Client: A tyrosine on one of the target's helices, with a proline beside it, lies in the middle of this site. The target is a bacterial PadR N-terminal domain-containing transcription regulator, and the design is a 64-residue minibinder.

Target: MEDNSGHLKKFQKELSAGTVSLVLLAVLAQSRQPMYGYQIAKRLEEVGEGVLAGKQSALYPVLRNLEGAGLLASEVEPSISGPPRRYYRITKQGREVLRDWVDAWSATRDSVDAVLQGGV

Starting binder: QEEEEYDDEDAFEYVMEKMYENGDFDDLDEDDYFDDEAFARFIKKYFSKYLREYLAYIRRRRAA

This is the structural model for those sequences.
């Protein structure tokens, strides 16, 4: 029983790794304003037990990879109440890629659910 | 002497921002992003340095 907790943890880590970029781009695409890291993390928590699974700091290396790929951009802006903050926004290329990724996710979700409905 | 007051979230964001800006996350294996122990161990290498820089920053800003 408890011996299987390692398998579940590994599976959950793989799910997070495979979905976090999709969810981060979607959050940025839905936002009317650029967002900084804390705001993004809060938005993900509002969706429930989300992709980050309480590991909010993990979003930063993912965001950096997405910016390096040209799918989002960032700028550092002054803050009224503290140090300057980095704000992220989705790029035009990011929006195009996001549309493709949503379609791929929908197909994957449907395929997995079809298999699982066959009974386990 | 007045102790420096800071919001833990502001300090954390500063540290993450500095690691982002300086490319420190490039040294983190993608397999470790969602591994709690590995990620925490990685961040620990940088946190004290950037926290000290943050505290110096807010001292200078408050003195201005």
């Amino acid at each position: 029983m408890e011996d299987n907790s390692g398998h579940l943890k590994k599976f959950q880590k793989e799910l997070s790794a495979g979905t976090v970029s999709l969810v981060l781009l979607a959050v940025l695409a839905q936002s009317r304003q650029p967002m900084y890291g804390y705001q993004i993390a809060k938005r993900l928590e509002e969706v429930g037990e989300g992709v980050l699974a309480g590991k909010q700091s993990a979003l930063y290396p993912v965001l950096r990879n997405l910016e390096g790929a040209g799918l989002l951009a960032s700028e550092v802006e002054p803050s009224i109440s503290g140090p300057p903050r980095r704000y992220y926004r989705i790029t035009k290329q990011g929006r195009e890629v996001l549309r493709d990724w949503v379609d791929a996710w929908s197909a994957t979700r449907d395929s997995v659910d079809a298999v699982l409905q066959g009974g386990v | 002497q007045e102790e420096e007051e800071y919001d833990d979230e502001d300090a954390f964001e500063y540290v993450m921002e500095k690691m982002y800006e300086n490319g420190d996350f490039d040294d983190l294996d993608e397999d470790d992003y969602f591994d709690d122990e590995a990620f925490a161990r990685f961040i620990k290498k940088y946190f004290s340095k950037y926290l000290r820089e943050y505290l110096a920053y807010i001292r200078r800003r408050r003195a201005a």

Consultant: All the structures and binding outcomes here are computed predictions, with no experimental measurement behind them.

Client: Trial 1 makes the binder mutations Y20Q and F25S. Y20 touches target L63, R64, E67, R86 and Y88, while F25 rests on target Y60 and P61. What happens?

Consultant: It scores far below the start, which remains the template, the best design so far. No reliable binding arrangement emerges. Losing both rings probably removes too much packing, but their effects can't be separated.

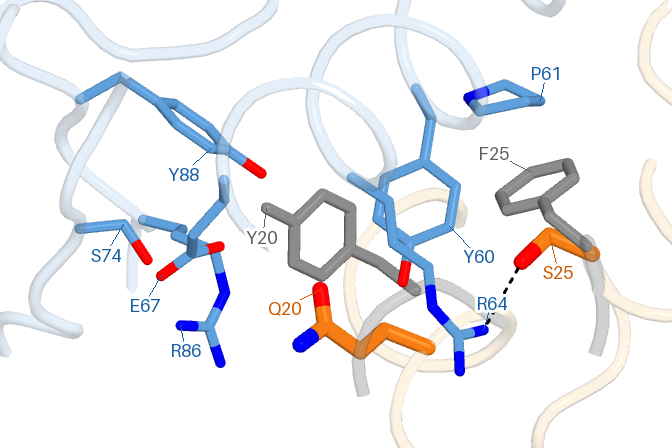
Y20Q and F25S near target Y60, P61 and R64, with old side chains gray, new ones orange and target residues blue. Here and below, any dashes link polar atoms that lie close in one sampled model; the description keeps to bonds found in a majority of the models.

Client: Trial 2 combines E21N, F25L, D26Y and D31N. Besides F25's packing, this involves E21 grazing target R64 and R86, D26's salt bridge to R64, and D31's backbone hydrogen bond with target K13.

Consultant: That falls far below the template. L25 still packs, but Y26 replaces the salt bridge with a hydrogen bond and packing, and both asparagines only brush the target. Removing acids beside this basic surface may be the cost.

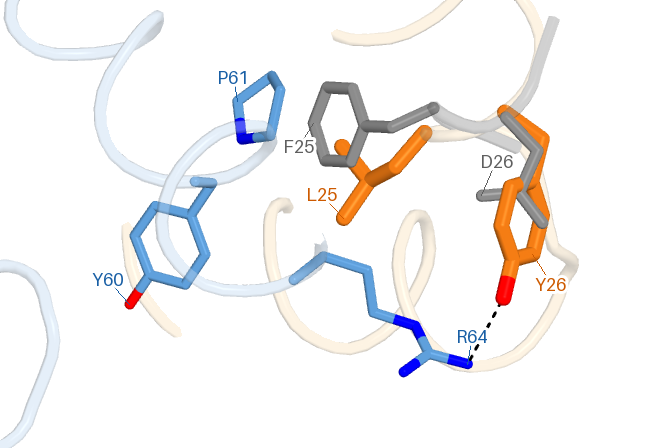
F25L and D26Y beside target Y60, P61 and R64.

Client: What about trial 3, Y57M and R61Y? Y57 lies against target P83, and R61 hydrogen-bonds to target G82's backbone.

Consultant: It scores below the template. M57 still meets P83, but Y61 only skims target I80, so the lost hydrogen bond apparently goes uncompensated.

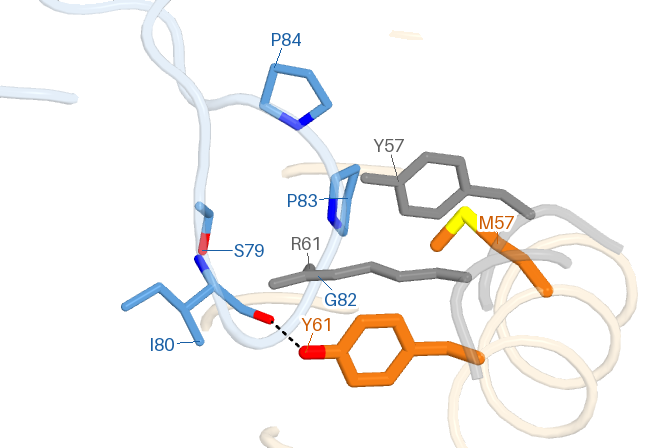
R61Y and Y57M near target I80, G82 and P83.

Client: Trial 4 brings E9F, Y14I, Y20W and L28F. E9 hydrogen-bonds to target Y38, Y14 meets target P83, Y20 sits against target R64, and L28 grazes target P61.

Consultant: The score is far below the template's. The new residues keep similar neighbors, but hydrogen bonds to target Y38, E67 and N65 disappear. Extra hydrophobic bulk seems a poor substitute.

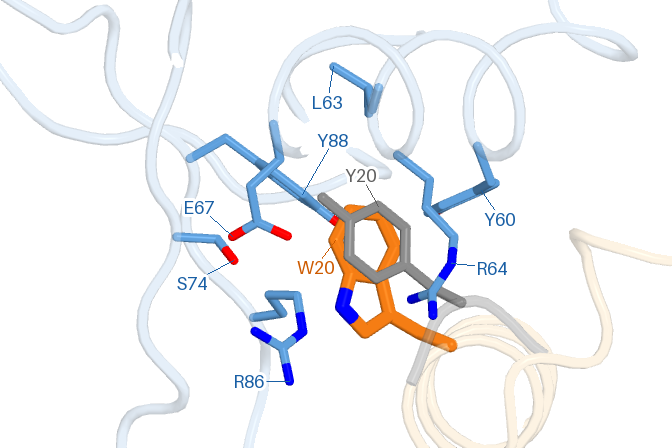
Y20W among target L63, R64, E67, R86 and Y88.

Client: Trial 5 is F25V, F34L, Y54M and R61S. F34 nestles among target K13, S16, A17, V20 and A58. F25, Y54 and R61 contact target P61, P83 and G82 respectively.

Consultant: It lands far below the template, with no dependable placement. Smaller side chains may underfill the surfaces the phenylalanines cover.

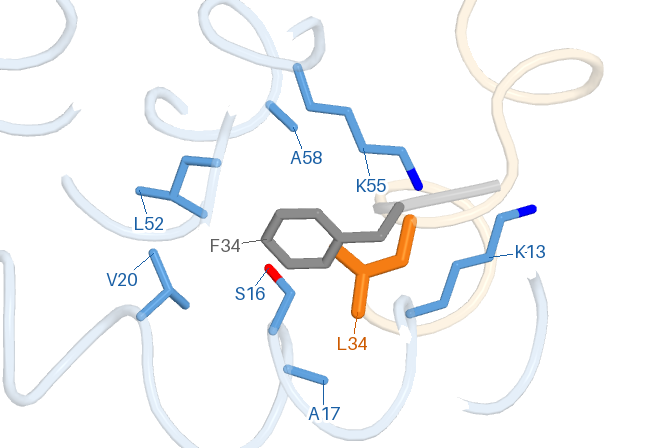
F34L among target K13, S16, A17, V20 and A58.

Client: Trial 6 has D10E, Y20S, E21D and F39M. D10 pairs with target R85, Y20 and, faintly, E21 touch target R64 and R86, and F39 covers target S57, A58 and P61.

Consultant: This scores above the template and replaces it. E10 keeps its salt bridge and reaches target P83, S20 retains a backbone hydrogen bond with R64, D21 gains a salt bridge to R86, and M39 rests on S57. Better charge pairing may explain it, and in this combination the Y20 ring is dispensable.

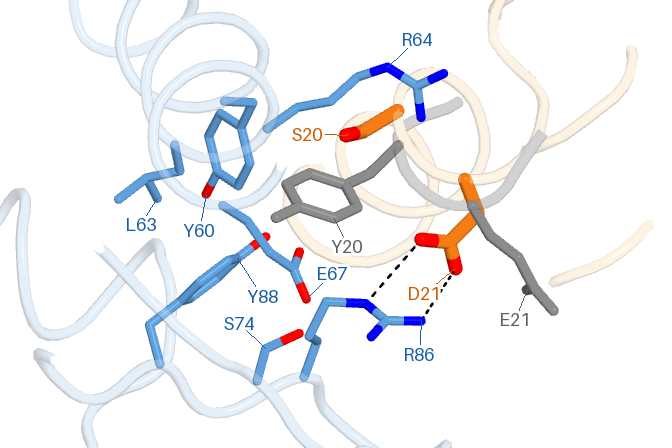
Y20S and E21D near target R64, R86 and Y88.

Client: On that template, trial 7 makes F25V, E30R, F34S and Y57H. F25 touches target P61, E30 hydrogen-bonds to target N65, F34 fills the patch around target A17, and Y57 lines target G82 to P84.

Consultant: It scores far below, and its position is uncertain. Plausibly serine leaves the patch empty, while arginine adds positive charge near an already basic surface.

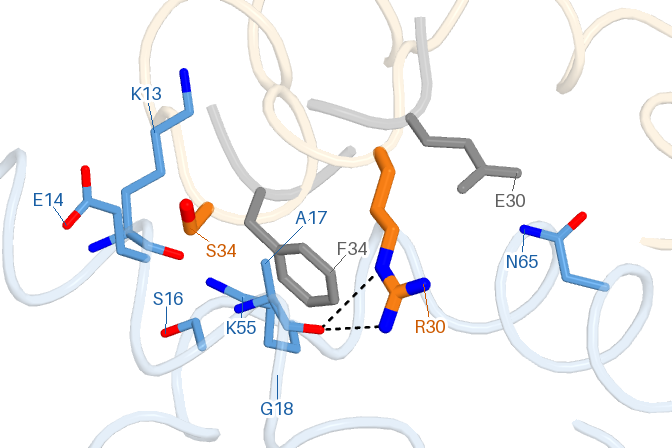
F34S and E30R near target K13, A17 and N65.

Client: And trial 8, with E9D, Y14F, E17N and Y57I? E9 bonds to target Y38, both binder tyrosines touch target P83, and E17 engages target Y60, R86 and Y88.

Consultant: It scores about level with the template, which stays. D9, F14 and I57 preserve the main contacts, while N17 loses the salt bridge to R86. That bridge appears expendable here, perhaps because binder D21 also pairs with R86.

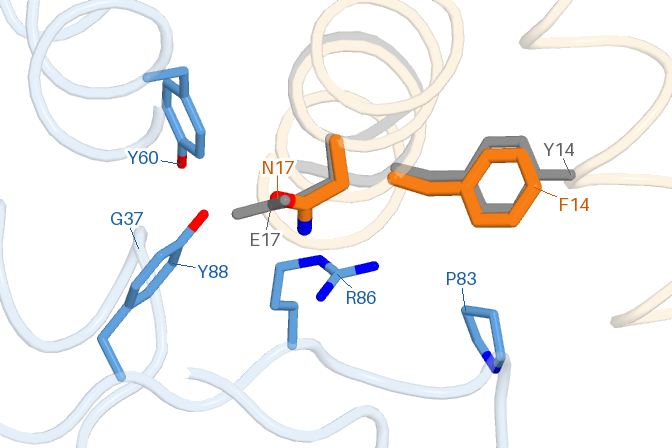
E17N and Y14F near target Y60, P83, R86 and Y88.

Client: Trial 9 tries F12D, D35E, E37D and Y54A. F12 brushes target S57 and Y60, D35 grazes target K13, E37 has no steady partner, and Y54 meets target P83.

Consultant: The variant drops far below the template and has no trustworthy docking. The lost rings may support the binder's own fold as well as the interface.

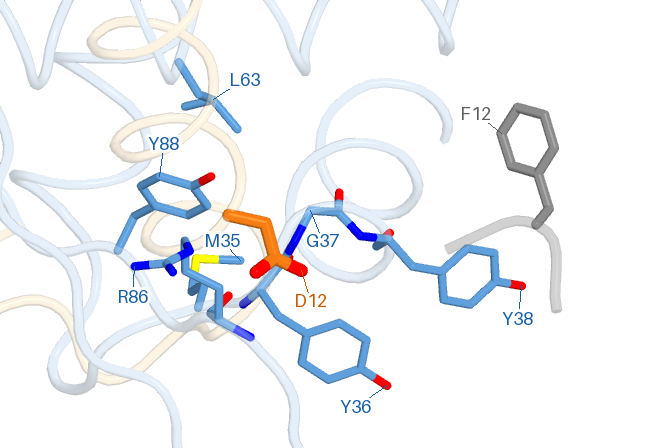
F12D, with the variant laid onto the earlier design's pose, near target Y36, Y38 and R86.

Client: Trial 10 introduces E10I, E13L, M39Y and Y57I. E10 pairs with target R85, and E13 hydrogen-bonds to target Y60 and the backbone of target G37 and Y38. M39 touches target S57, and Y57 the loop around target P83.

Consultant: That scores far below the template. Y39 gains a hydrogen bond to S57's backbone, but I10 and I57 lose steady contact and L13 only packs. The missing acids probably matter, since hydrocarbon side chains cannot replace their polar bonds.

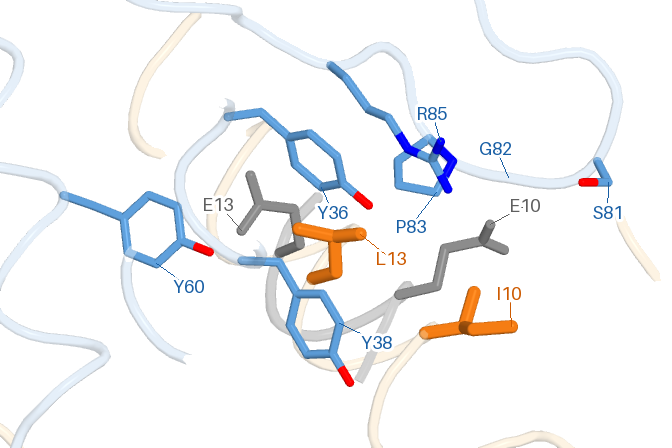
E13L and E10I near target Y36, Y38, Y60 and R85.

Client: Trial 11 uses E13D, Y33W, I58L and R61I. E13 makes those same bonds, Y33 covers target P61 and V62, I58 grazes target P83, and R61 bonds to the backbone of target I80 and G82.

Consultant: It scores above the template, and all four mutations carry forward. D13 keeps bonds to target Y38 and Y60, W33 extends onto target N65, L58 skims the loop, and I61 packs against G82. Broader packing with the acid preserved may be the advantage, though no mutation is isolated.

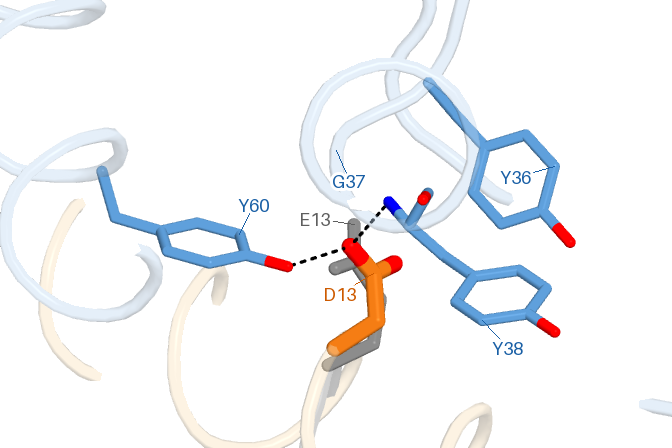
E13D beside target Y36, G37, Y38 and Y60.

Client: How does trial 12 fare, with E9S, D13Y, D36Q and E37D? E9 and D13 hydrogen-bond to target Y38, while D36 and E37 pair with target K55 and K9 respectively.

Consultant: Below the template. D37 keeps its salt bridge, but S9 and Q36 only pack. Y13 spreads onto target A41 and Q56 and loses the bond to Y38's backbone, which suggests a small acid fits better.

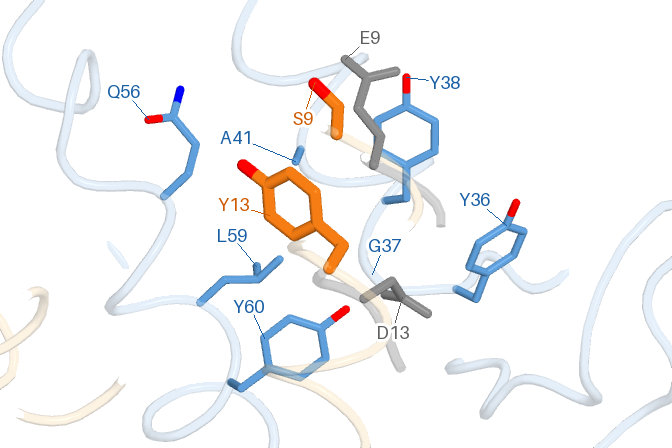
D13Y and E9S near target Y38, A41, Q56 and Y60.

Client: Trial 13 is E17P and D21P. Both acids form salt bridges with target R86.

Consultant: The pair scores far below the template. The binder shifts, with P17 touching target Y60 and P21 hardly reaching target R64. Prolines likely distort the first helix, besides removing both charges.

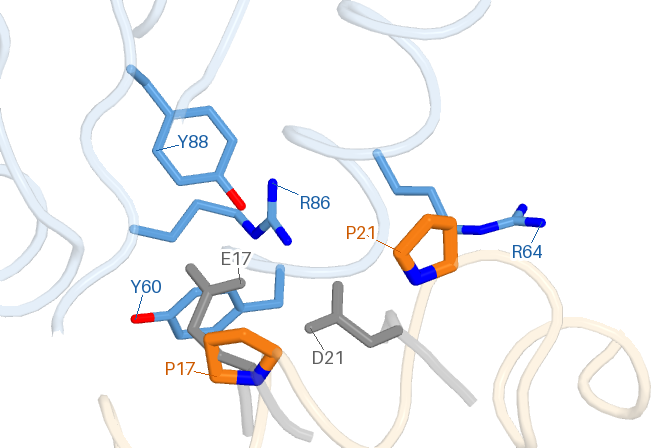
E17P and D21P near target Y60, R64, R86 and Y88.

Client: Trial 14 is E9G and D36E. E9 hydrogen-bonds to target Y38, and D36 pairs with target K55.

Consultant: It scores above the template and takes its place. G9 hardly meets Y38, and E36 rests on target G54 without the salt bridge. However, binder D7 now hydrogen-bonds to Y38, and both D7 and E10 pack against it. Glycine may give these neighbors room to settle.

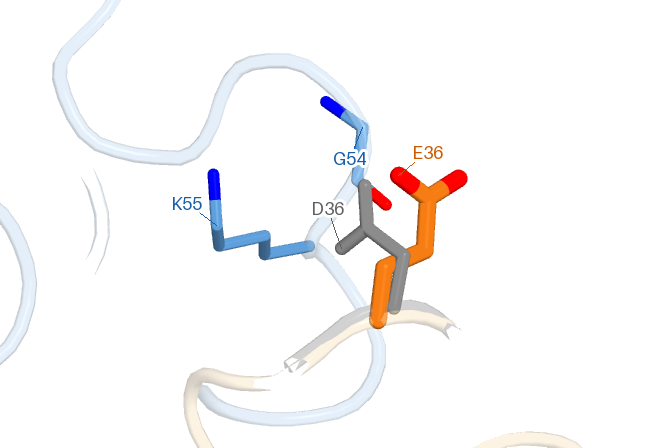
D36E beside target G54 and K55.

Client: Trial 15 makes D21R and Y57R. D21 now pairs with target R64 and R86, and Y57 lines target G82 to P84.

Consultant: The result is far below the template, with no convincing bound arrangement. Repulsion between R21 and the target arginines is plausible, and losing the ring may contribute.

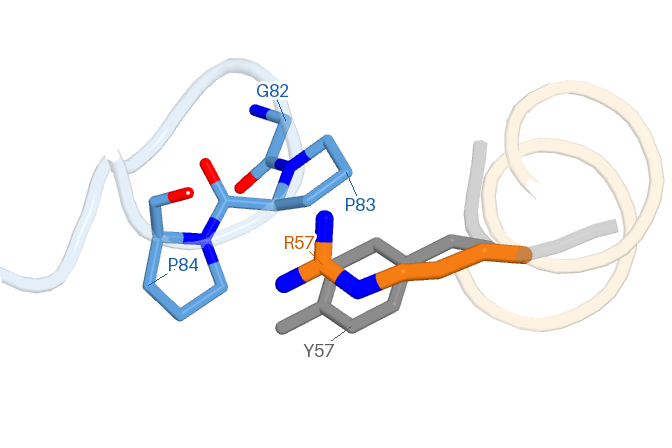
Y57R, with the variant laid onto the earlier design's pose, near target G82, P83 and P84.

Client: What of trial 16, F12N and Y54A? F12 lies against target S57 and Y60, and Y54 against target P83.

Consultant: It scores far below the template. Neither replacement holds a steady contact, and binder E10 loses target Y36. Together with trial 9, this suggests at least one of these rings matters.

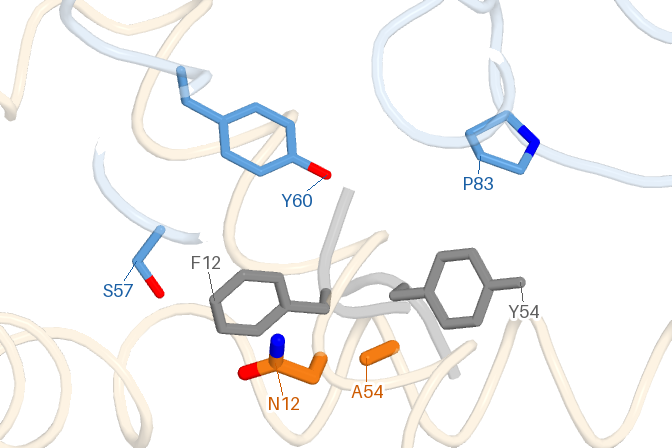
F12N and Y54A near target S57, Y60 and P83.

Client: Trial 17 combines M16A, E17Q, S20E and D31E. M16 covers target S57 and Y60, E17 pairs with target R64 and R86, S20 touches R64, and D31 has a backbone hydrogen bond with target K13.

Consultant: This comes in far below the template. A16 loses S57, Q17 hydrogen-bonds to R86 without either salt bridge, E20 only packs, and E31 grazes K13. Thinner packing and poorer charge pairing probably add up.

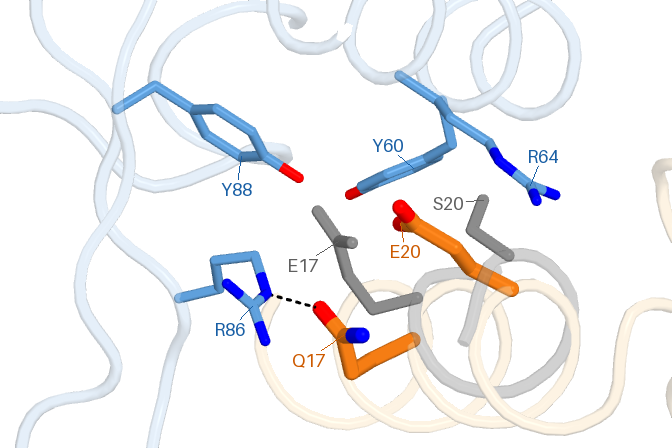
E17Q and S20E near target Y60, R64, R86 and Y88.

Client: Which design is best overall?

Consultant: The one from trial 14, which also carries the mutations of trials 6 and 11. It scores far above the start, and its interface is confidently predicted.

Final binder: QEEEEYDDGEAFDYVMEKMSDNGDFDDLDEDDWFDEEAMARFIKKYFSKYLREYLAYLRRIRAA

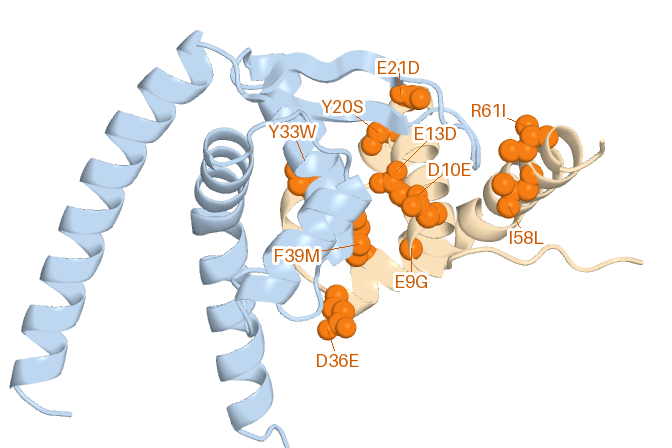
The final complex, with the target pale blue, the binder pale orange and side chains that differ from the start as orange spheres.

Client: So what does this target want from a binder?

Consultant: The predictions favor acids along the first helix: binder E10 and D13, helped by nearby D7, at target Y36, Y38, Y60 and R85, and binder E17 and D21 at target R64 and R86. They also favor large hydrophobic side chains: binder F12 and M16 on target S57 and Y60, F25 and W33 on target P61, F34 by target A17 and V20, and rings at 14 and 54 on target P83. Binder positions 9 and 20 can be small.

They disfavor prolines in that helix, positive charge facing the target arginines, hydrophobic replacements at binder 10 and 13, and shrinking the rings at 12, 25, 34 and 54. Because the mutations come in groups, each single-position preference remains an inference.